Biochemist: The target is an EF-hand protein from Neocallimastigaceae, possibly just one domain of it: MQEYLNNEKKESLIKTSHILTNEQFLNIENAFNYADNEKKGFLTKNDFKIAYVALWGYKPSKYEISVINENWPFEKKCVNFELFCNLMADKFHFQSRESKINQMFIAMDNKSQGYISLENFLEIIEKVVPFMDKTVAMKYFFQIDKKKKGKITYQEFENLIIKGME

The starting design is a 76-residue minibinder: SIKDLIEDTYKTAEKVYKLLDEKGDPDNEELLKQLKELMDELQEAKDNGSSYKKLKKIIDKLIIYMIVLIIIYVFN

This is the structural model for those sequences.
Amino acid sequence: MQEYLNNEKKESLIKTSHILTNEQFLNIENAFNYADNEKKGFLTKNDFKIAYVALWGYKPSKYEISVINENWPFEKKCVNFELFCNLMADKFHFQSRESKINQMFIAMDNKSQGYISLENFLEIIEKVVPFMDKTVAMKYFFQIDKKKKGKITYQEFENLIIKGME
Amino acid sequence: SIKDLIEDTYKTAEKVYKLLDEKGDPDNEELLKQLKELMDELQEAKDNGSSYKKLKKIIDKLIIYMIVLIIIYVFN
Repeated sequence: MQEYLNNEKKESLIKTSHILTNEQFLNIENAFNYADNEKKGFLTKNDFKIAYVALWGYKPSKYEISVINENWPFEKKCVNFELFCNLMADKFHFQSRESKINQMFIAMDNKSQGYISLENFLEIIEKVVPFMDKTVAMKYFFQIDKKKKGKITYQEFENLIIKGME
Repeated sequence: SIKDLIEDTYKTAEKVYKLLDEKGDPDNEELLKQLKELMDELQEAKDNGSSYKKLKKIIDKLIIYMIVLIIIYVFN
């Protein structure tokens, strides 16, 4: 059972590599080739850091490195171009998701308060979804705001969107 | 850029539509219809070379409808 779940996670990561634009793919290829200057066909831990900086302009976190090493140990030469490409594709996808969630939050927080109040939520629903009963809209608000603080924080909103969209 | 925003919004709306349409809950039919109409309106406005202001209004409405549908999906 555990092996099935781990393999499914790896296969999912591989699938995300198909979402790269041509420009993203070229940049990843250039970063890999720059770091693998000896043309070994794989990246050591130090090579990975070099490739990552070449692509992103900042160093990978120690956490990010440890997760990769636990699943695909650098010492076993696991980080070839295919794996590097898939890892970078996943990072591009994650950044795009964060940007989309931020845009959604901004659309809801039209007064730029840094949270979505009940009043704010109801005003927007009335303007955009006028056929939704106010009582129903309040029910949904408080299902998100379970502690009844009267506010939905960015983190609560982000969790909702991720849960609803995978 | 506005072009990227249009494309990303449209693709996200298609995903939300599919998630709720697969559930087949008749209570969601009006929201799904409105979402599809807004998606079509966005495409038409893009094809007609509409102003940034007009495109942004359609996008904002689309985003709100998607949020409502996601809320319904999560809690039903």

How does it sit?

Structural biologist: Its third helix makes most of the contacts, lying against a largely hydrophobic surface that includes the target's M104, M108, V128, Y140 and L160. The first helix reaches target M165, and the second meets target F131. All structures and changes in binding here are computed, and none is measured.

Biochemist: The first trial is F75→T. The binder's F75 lies against the target's Y140, Q143, I144 and L160. What happens?

Structural biologist: The replacement is expected to reduce affinity, and no reliable binding pose emerges. A small, polar threonine probably cannot cover the surface that the ring does.

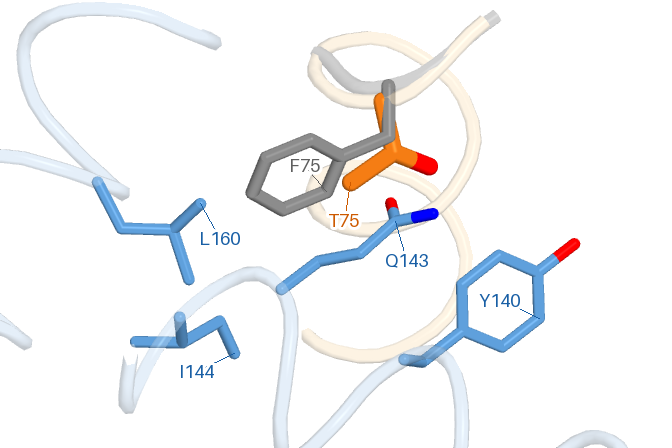
F75→T beside target Y140, Q143, I144 and L160, with the old side chain gray, the new one orange and target residues blue. Here and below, any dashes link polar atoms that lie close in one sampled model; the discussion ignores those that don't recur across predictions.

Biochemist: What about V16→L, in the first helix, where valine only grazes target M165?

Structural biologist: That is predicted to be harmful, and the binder's placement becomes uncertain. Leucine may crowd the binder's own helices, though the contacts don't explain it.

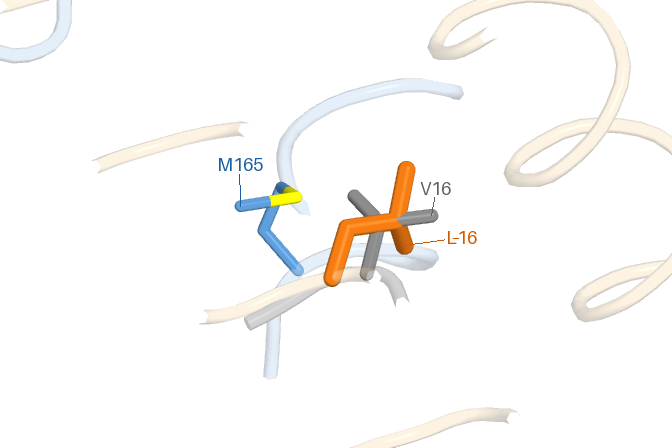
V16→L near target M165.

Biochemist: Next is E30→V/F75→T. E30 rests on target F131, and F75 on the patch around target Y140.

Structural biologist: The pair is expected to reduce affinity, leaving no dependable pose. F75→T alone does likewise, so we learn little about valine at 30. The starting design is still the best design so far.

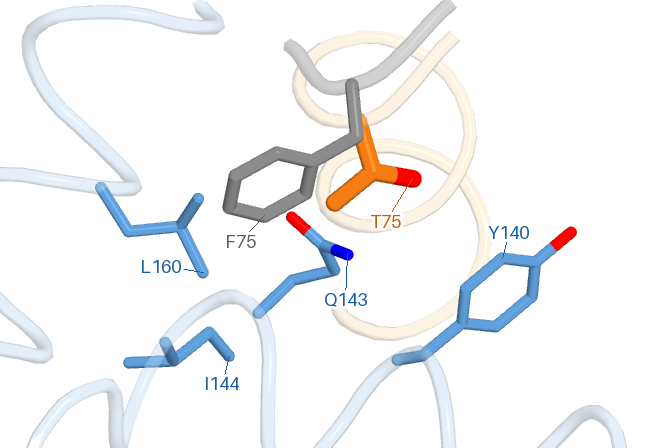
F75→T with target Y140, Q143, I144 and L160.

Biochemist: And Y73→K? That tyrosine, late in the third helix, leans on target G164.

Structural biologist: It is expected to enhance affinity greatly, and this becomes the best design so far. K73 hydrogen-bonds to the backbone of G164, while the binder's V16 settles against target M165 and its M66 against target M104. Glycine offers a ring little to pack on, so a flexible donor that reaches the backbone plausibly suits it better.

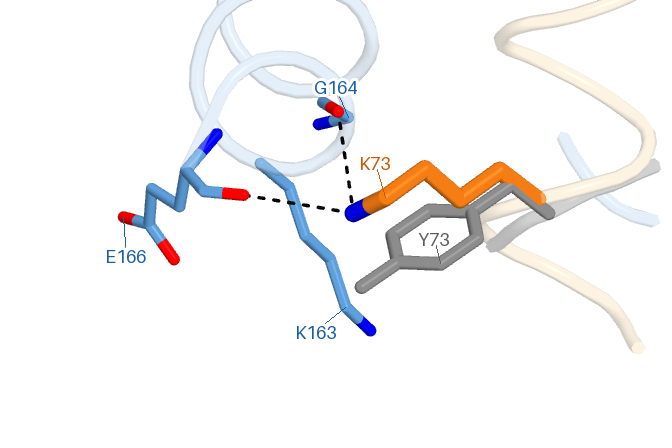
Y73→K beside target K163, G164 and E166.

Biochemist: With K73 in place, how does I64→M fare? This third-helix isoleucine touches the target's A107, M108, I124 and V128.

Structural biologist: It is predicted to be harmful. Methionine keeps only I124 and V128. The binder's V68 gains target V129, but E30 and Q34 leave target F131, and Y65 loses its hydrogen bond to the target's V128 backbone. Isoleucine's compact, branched shape may seat the helix better.

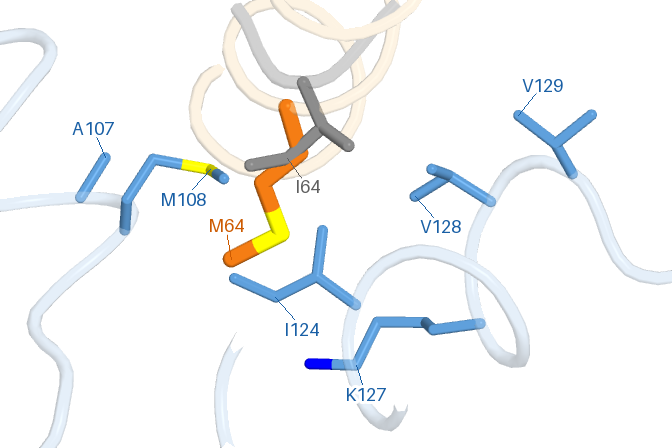
I64→M among target A107, M108, I124, K127, V128 and V129.

Biochemist: One turn along, V68 contacts target M132. What does V68→T do?

Structural biologist: It is expected to reduce affinity sharply, with no trustworthy pose. Threonine is about valine's size, so the likely cost is a hydroxyl group in greasy surroundings.

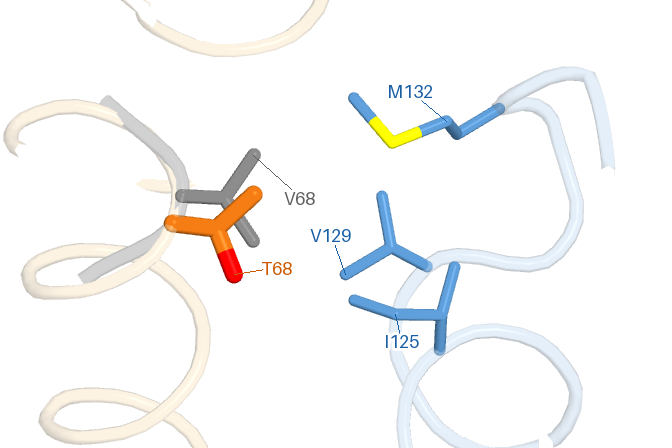
V68→T with target I125, V129 and M132, the two designs superimposed.

Biochemist: Then comes V68→I/K73→N, changing the valine against target M132 and the lysine bonded to target G164.

Structural biologist: Together they are predicted to be very harmful, and the complex has no clear arrangement. Isoleucine could be too bulky or asparagine too short, but this trial cannot separate them.

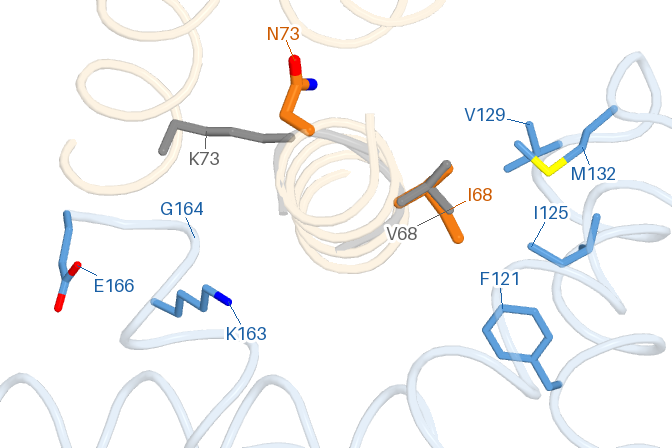
V68→I/K73→N with target F121, I125, V129, M132, K163, G164 and E166.

Biochemist: How about I71→V? In the third helix, I71 nestles among the target's F121, Y140, I144 and L160.

Structural biologist: This is expected to reduce affinity substantially. Valine still touches Y140 and L160 but no longer reaches F121 or I144. Removing a single carbon apparently leaves the pocket underfilled.

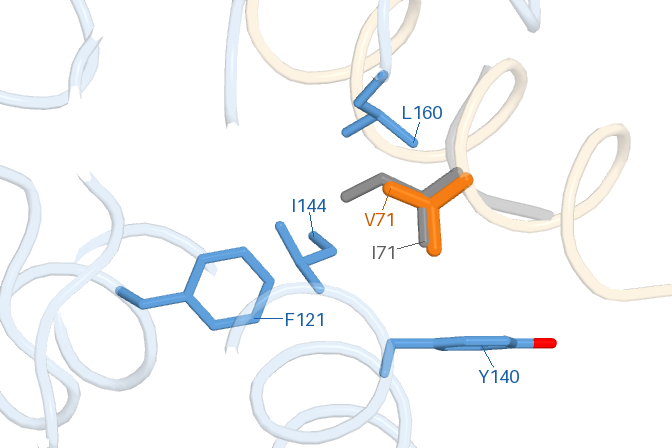
I71→V among target F121, Y140, I144 and L160.

Biochemist: Take I64→W/M66→F. I64 sits in the patch between target A107 and V128, and M66 lies on target M104.

Structural biologist: The combination is predicted to be severely harmful, and no convincing pose remains. Two large rings may keep the helix from seating, though neither can be blamed individually.

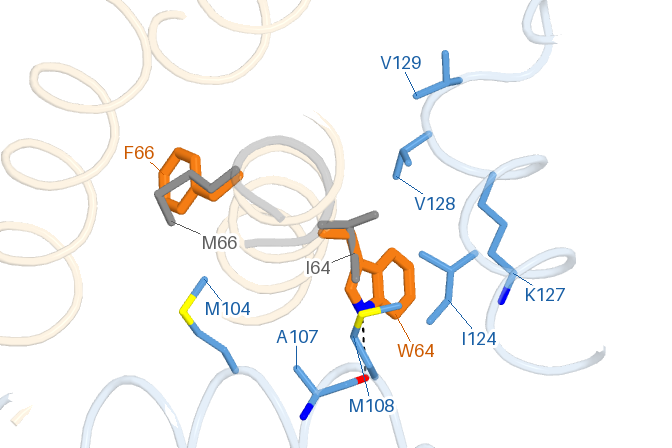
I64→W/M66→F with target M104, A107, M108, I124, K127, V128 and V129.

Biochemist: What of L31→F/Y65→R? L31, in the second helix, touches target F131. Y65, in the third, contacts target V128, V129 and F131 and hydrogen-bonds to the V128 backbone.

Structural biologist: They are expected to reduce affinity considerably. The binder adopts a different pose, with F31 on target G164 and M165, and R65 against G164, hydrogen-bonding to its backbone and that of E166. Exchanging a ring for a charge may undo the original seating, but L31→F could contribute too.

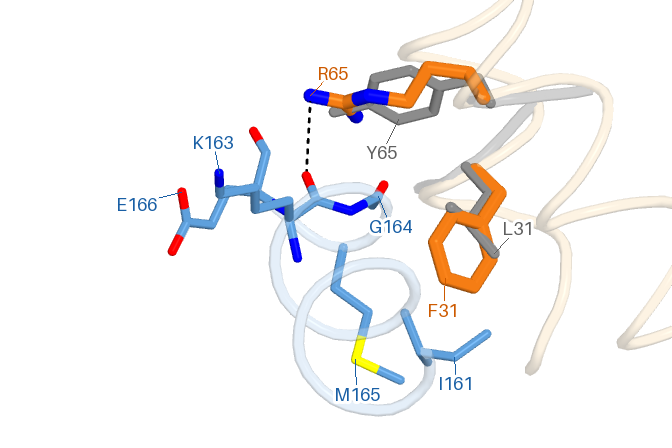
L31→F/Y65→R with target I161, K163, G164, M165 and E166, the two binders superimposed.

Biochemist: And I70→F/K73→S? I70 lies against the target's L160, I161 and M165, next to where K73 bonds to G164.

Structural biologist: This pair is predicted to be very harmful, with the binder's position left unresolved. The ring may not fit, serine may not reach the backbone, or both.

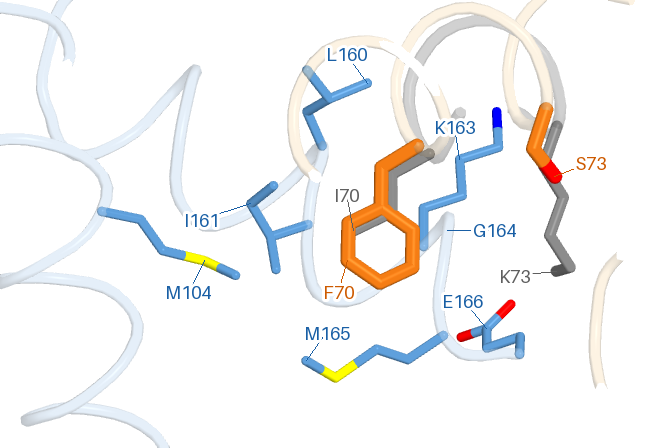
I70→F/K73→S with target M104, L160, I161, K163, G164, M165 and E166.

Biochemist: In the second helix, L31 and Q34 both rest on target F131. What follows from L31→Q/Q34→V?

Structural biologist: The change is expected to reduce affinity. Neither new residue holds a lasting contact with the target. The binder's E30 also leaves F131, M66 leaves M104, and Y65 loses its backbone bond, although V68 gains target V129 and I72 gains target M132. A more polar residue at 31 and a shorter one at 34 probably cradle F131 poorly.

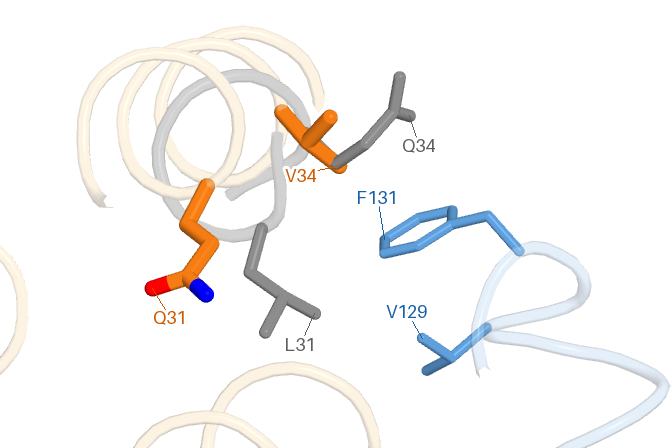
L31→Q/Q34→V near target V129 and F131.

Biochemist: What about L19→V, where the first helix's leucine meets target M165?

Structural biologist: It is predicted to be markedly harmful. Valine makes no persistent target contact, presumably because it is too short, and it also suits a helix less well. The Y73→K variant remains the best design so far.

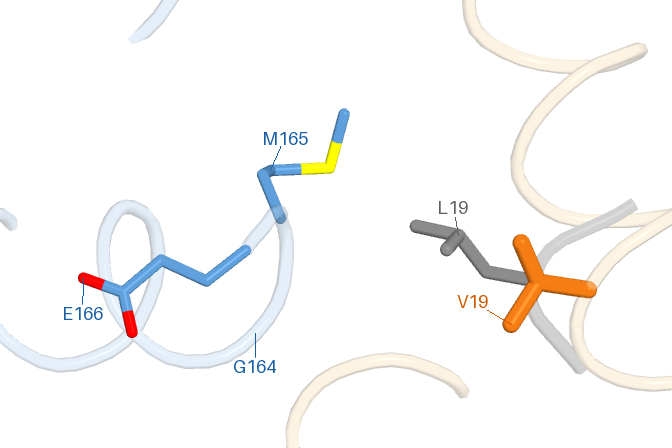
L19→V near target G164, M165 and E166.

Biochemist: Now L31→Y/I63→L. L31 touches target F131, and I63, in the third helix, touches target M104 and A107.

Structural biologist: These are predicted to be helpful, and both join K73 in the best design so far. Y31 spreads across the target's V129, F131 and M132, while L63 contacts Q103 and A107. The binder's I64 gives up A107, and V68 gives up M132. Broader coverage of the target loop is an attractive explanation, but neither replacement appears alone, so the credit stays with the pair.

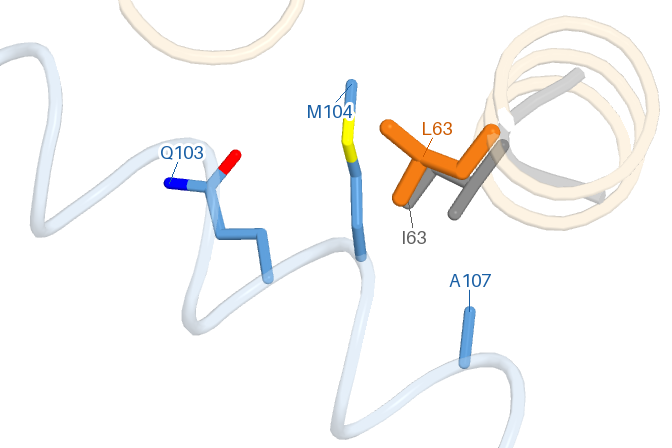
I63→L beside target Q103, M104 and A107.

Biochemist: In that design, I64 touches target I124 and V128. How does I64→F do?

Structural biologist: It is expected to reduce affinity greatly. The ring keeps those contacts and adds A107 and M108, and the binder's V68 and I70 gain neighbors too. However, Q34 loses target F131, K61 loses V128, and L63 loses A107. As with methionine, a different shape here seems to disturb the surrounding fit, so touching more residues need not help.

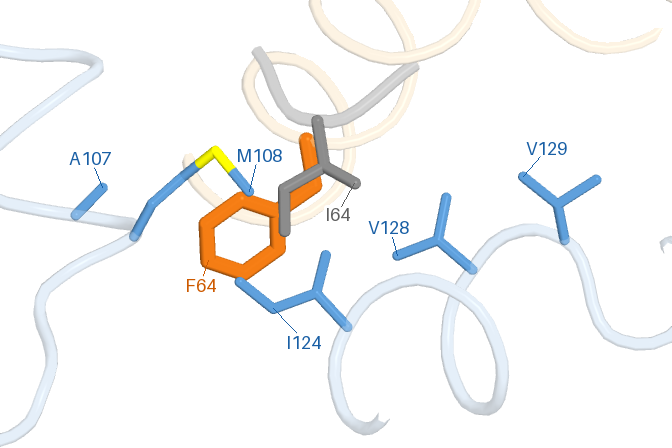
I64→F among target A107, M108, I124, V128 and V129.

Biochemist: Next, T12→D/I67→V. In the first helix, T12 only brushes the target's K100, M104 and M165. In the third, I67 sits against M104, M108 and F157.

Structural biologist: The pair is predicted to be harmless but no improvement, and is not kept. D12 forms a salt bridge with K100, and V67 retains isoleucine's partners. Other contacts shift, and Y65 loses its hold on target V128. A salt bridge at the rim competes with water, which may limit its value.

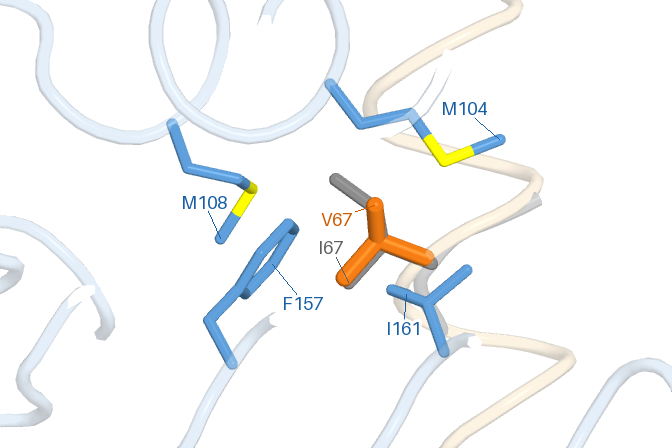
I67→V with target M104, M108, F157 and I161.

Biochemist: And I67→V alone, against that same patch of target M104, M108 and F157?

Structural biologist: It is expected to leave affinity about the same, so isoleucine stays. Valine holds those contacts, and the binder's D8 gains a hydrogen bond to target S96, while Y65 again loses its backbone bond. Position 67 seems more forgiving of shortening than 71, and the comparison suggests that D12 adds little.

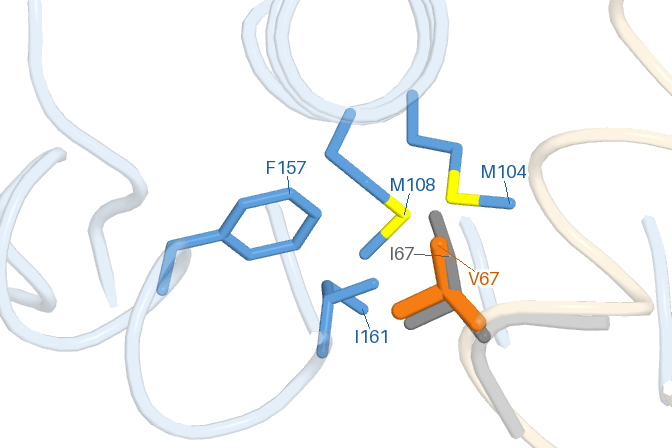
I67→V, on its own, with target M104, M108, F157 and I161.

Biochemist: What does E30→P do, where the second helix's glutamate rests on target F131?

Structural biologist: It is predicted to be harmless, with no gain, and is not carried forward. Proline also lies against F131, suggesting that this contact doesn't need a charge. Proline is often tolerated near the start of a helix.

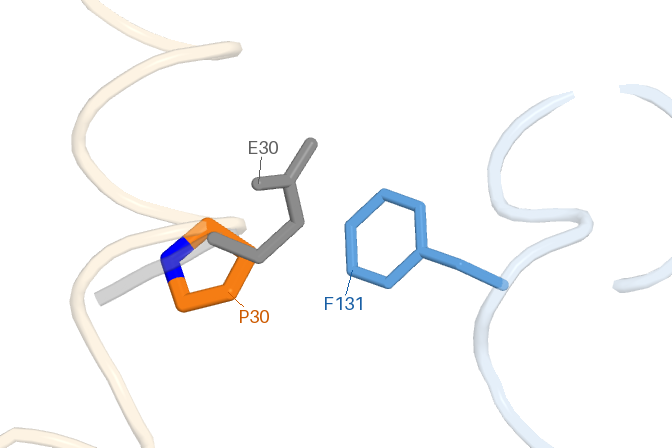
E30→P beside target F131.

Biochemist: Which design is best overall?

Structural biologist: The one carrying L31→Y/I63→L/Y73→K, which has a confidently modelled interface and is expected to enhance affinity greatly over the start. Its sequence is: SIKDLIEDTYKTAEKVYKLLDEKGDPDNEEYLKQLKELMDELQEAKDNGSSYKKLKKIIDKLLIYMIVLIIIKVFN

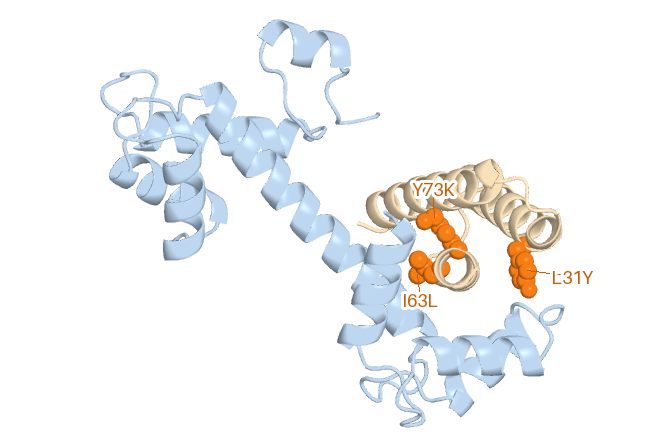
The whole final complex, with the target pale blue, the binder pale orange and side chains that differ from the start as orange spheres.

Biochemist: So what does this target want from a binder?

Structural biologist: The predictions favor a closely fitted hydrophobic helix. On the binder, that means isoleucine at 64 against target I124 and V128, isoleucine at 71 reaching F121 and I144, and phenylalanine at 75 beside Y140. Position 68 prefers valine to polar threonine, while 67 accepts either isoleucine or valine.

At the edges, they favor lysine at 73 to bond with the target's G164 backbone, and valine at 16 and leucine at 19 against M165. Tyrosine at 31, covering the F131 loop, is supported together with leucine at 63. Y65 and I70 look worth keeping, though each is changed only in a pair.

They argue against shortening 19, 71 or 75, putting methionine or a ring at 64, and adding polarity within the hydrophobic face. A new salt bridge at the rim brings no predicted gain here, and extra contacts can disappoint when they disturb the neighboring fit.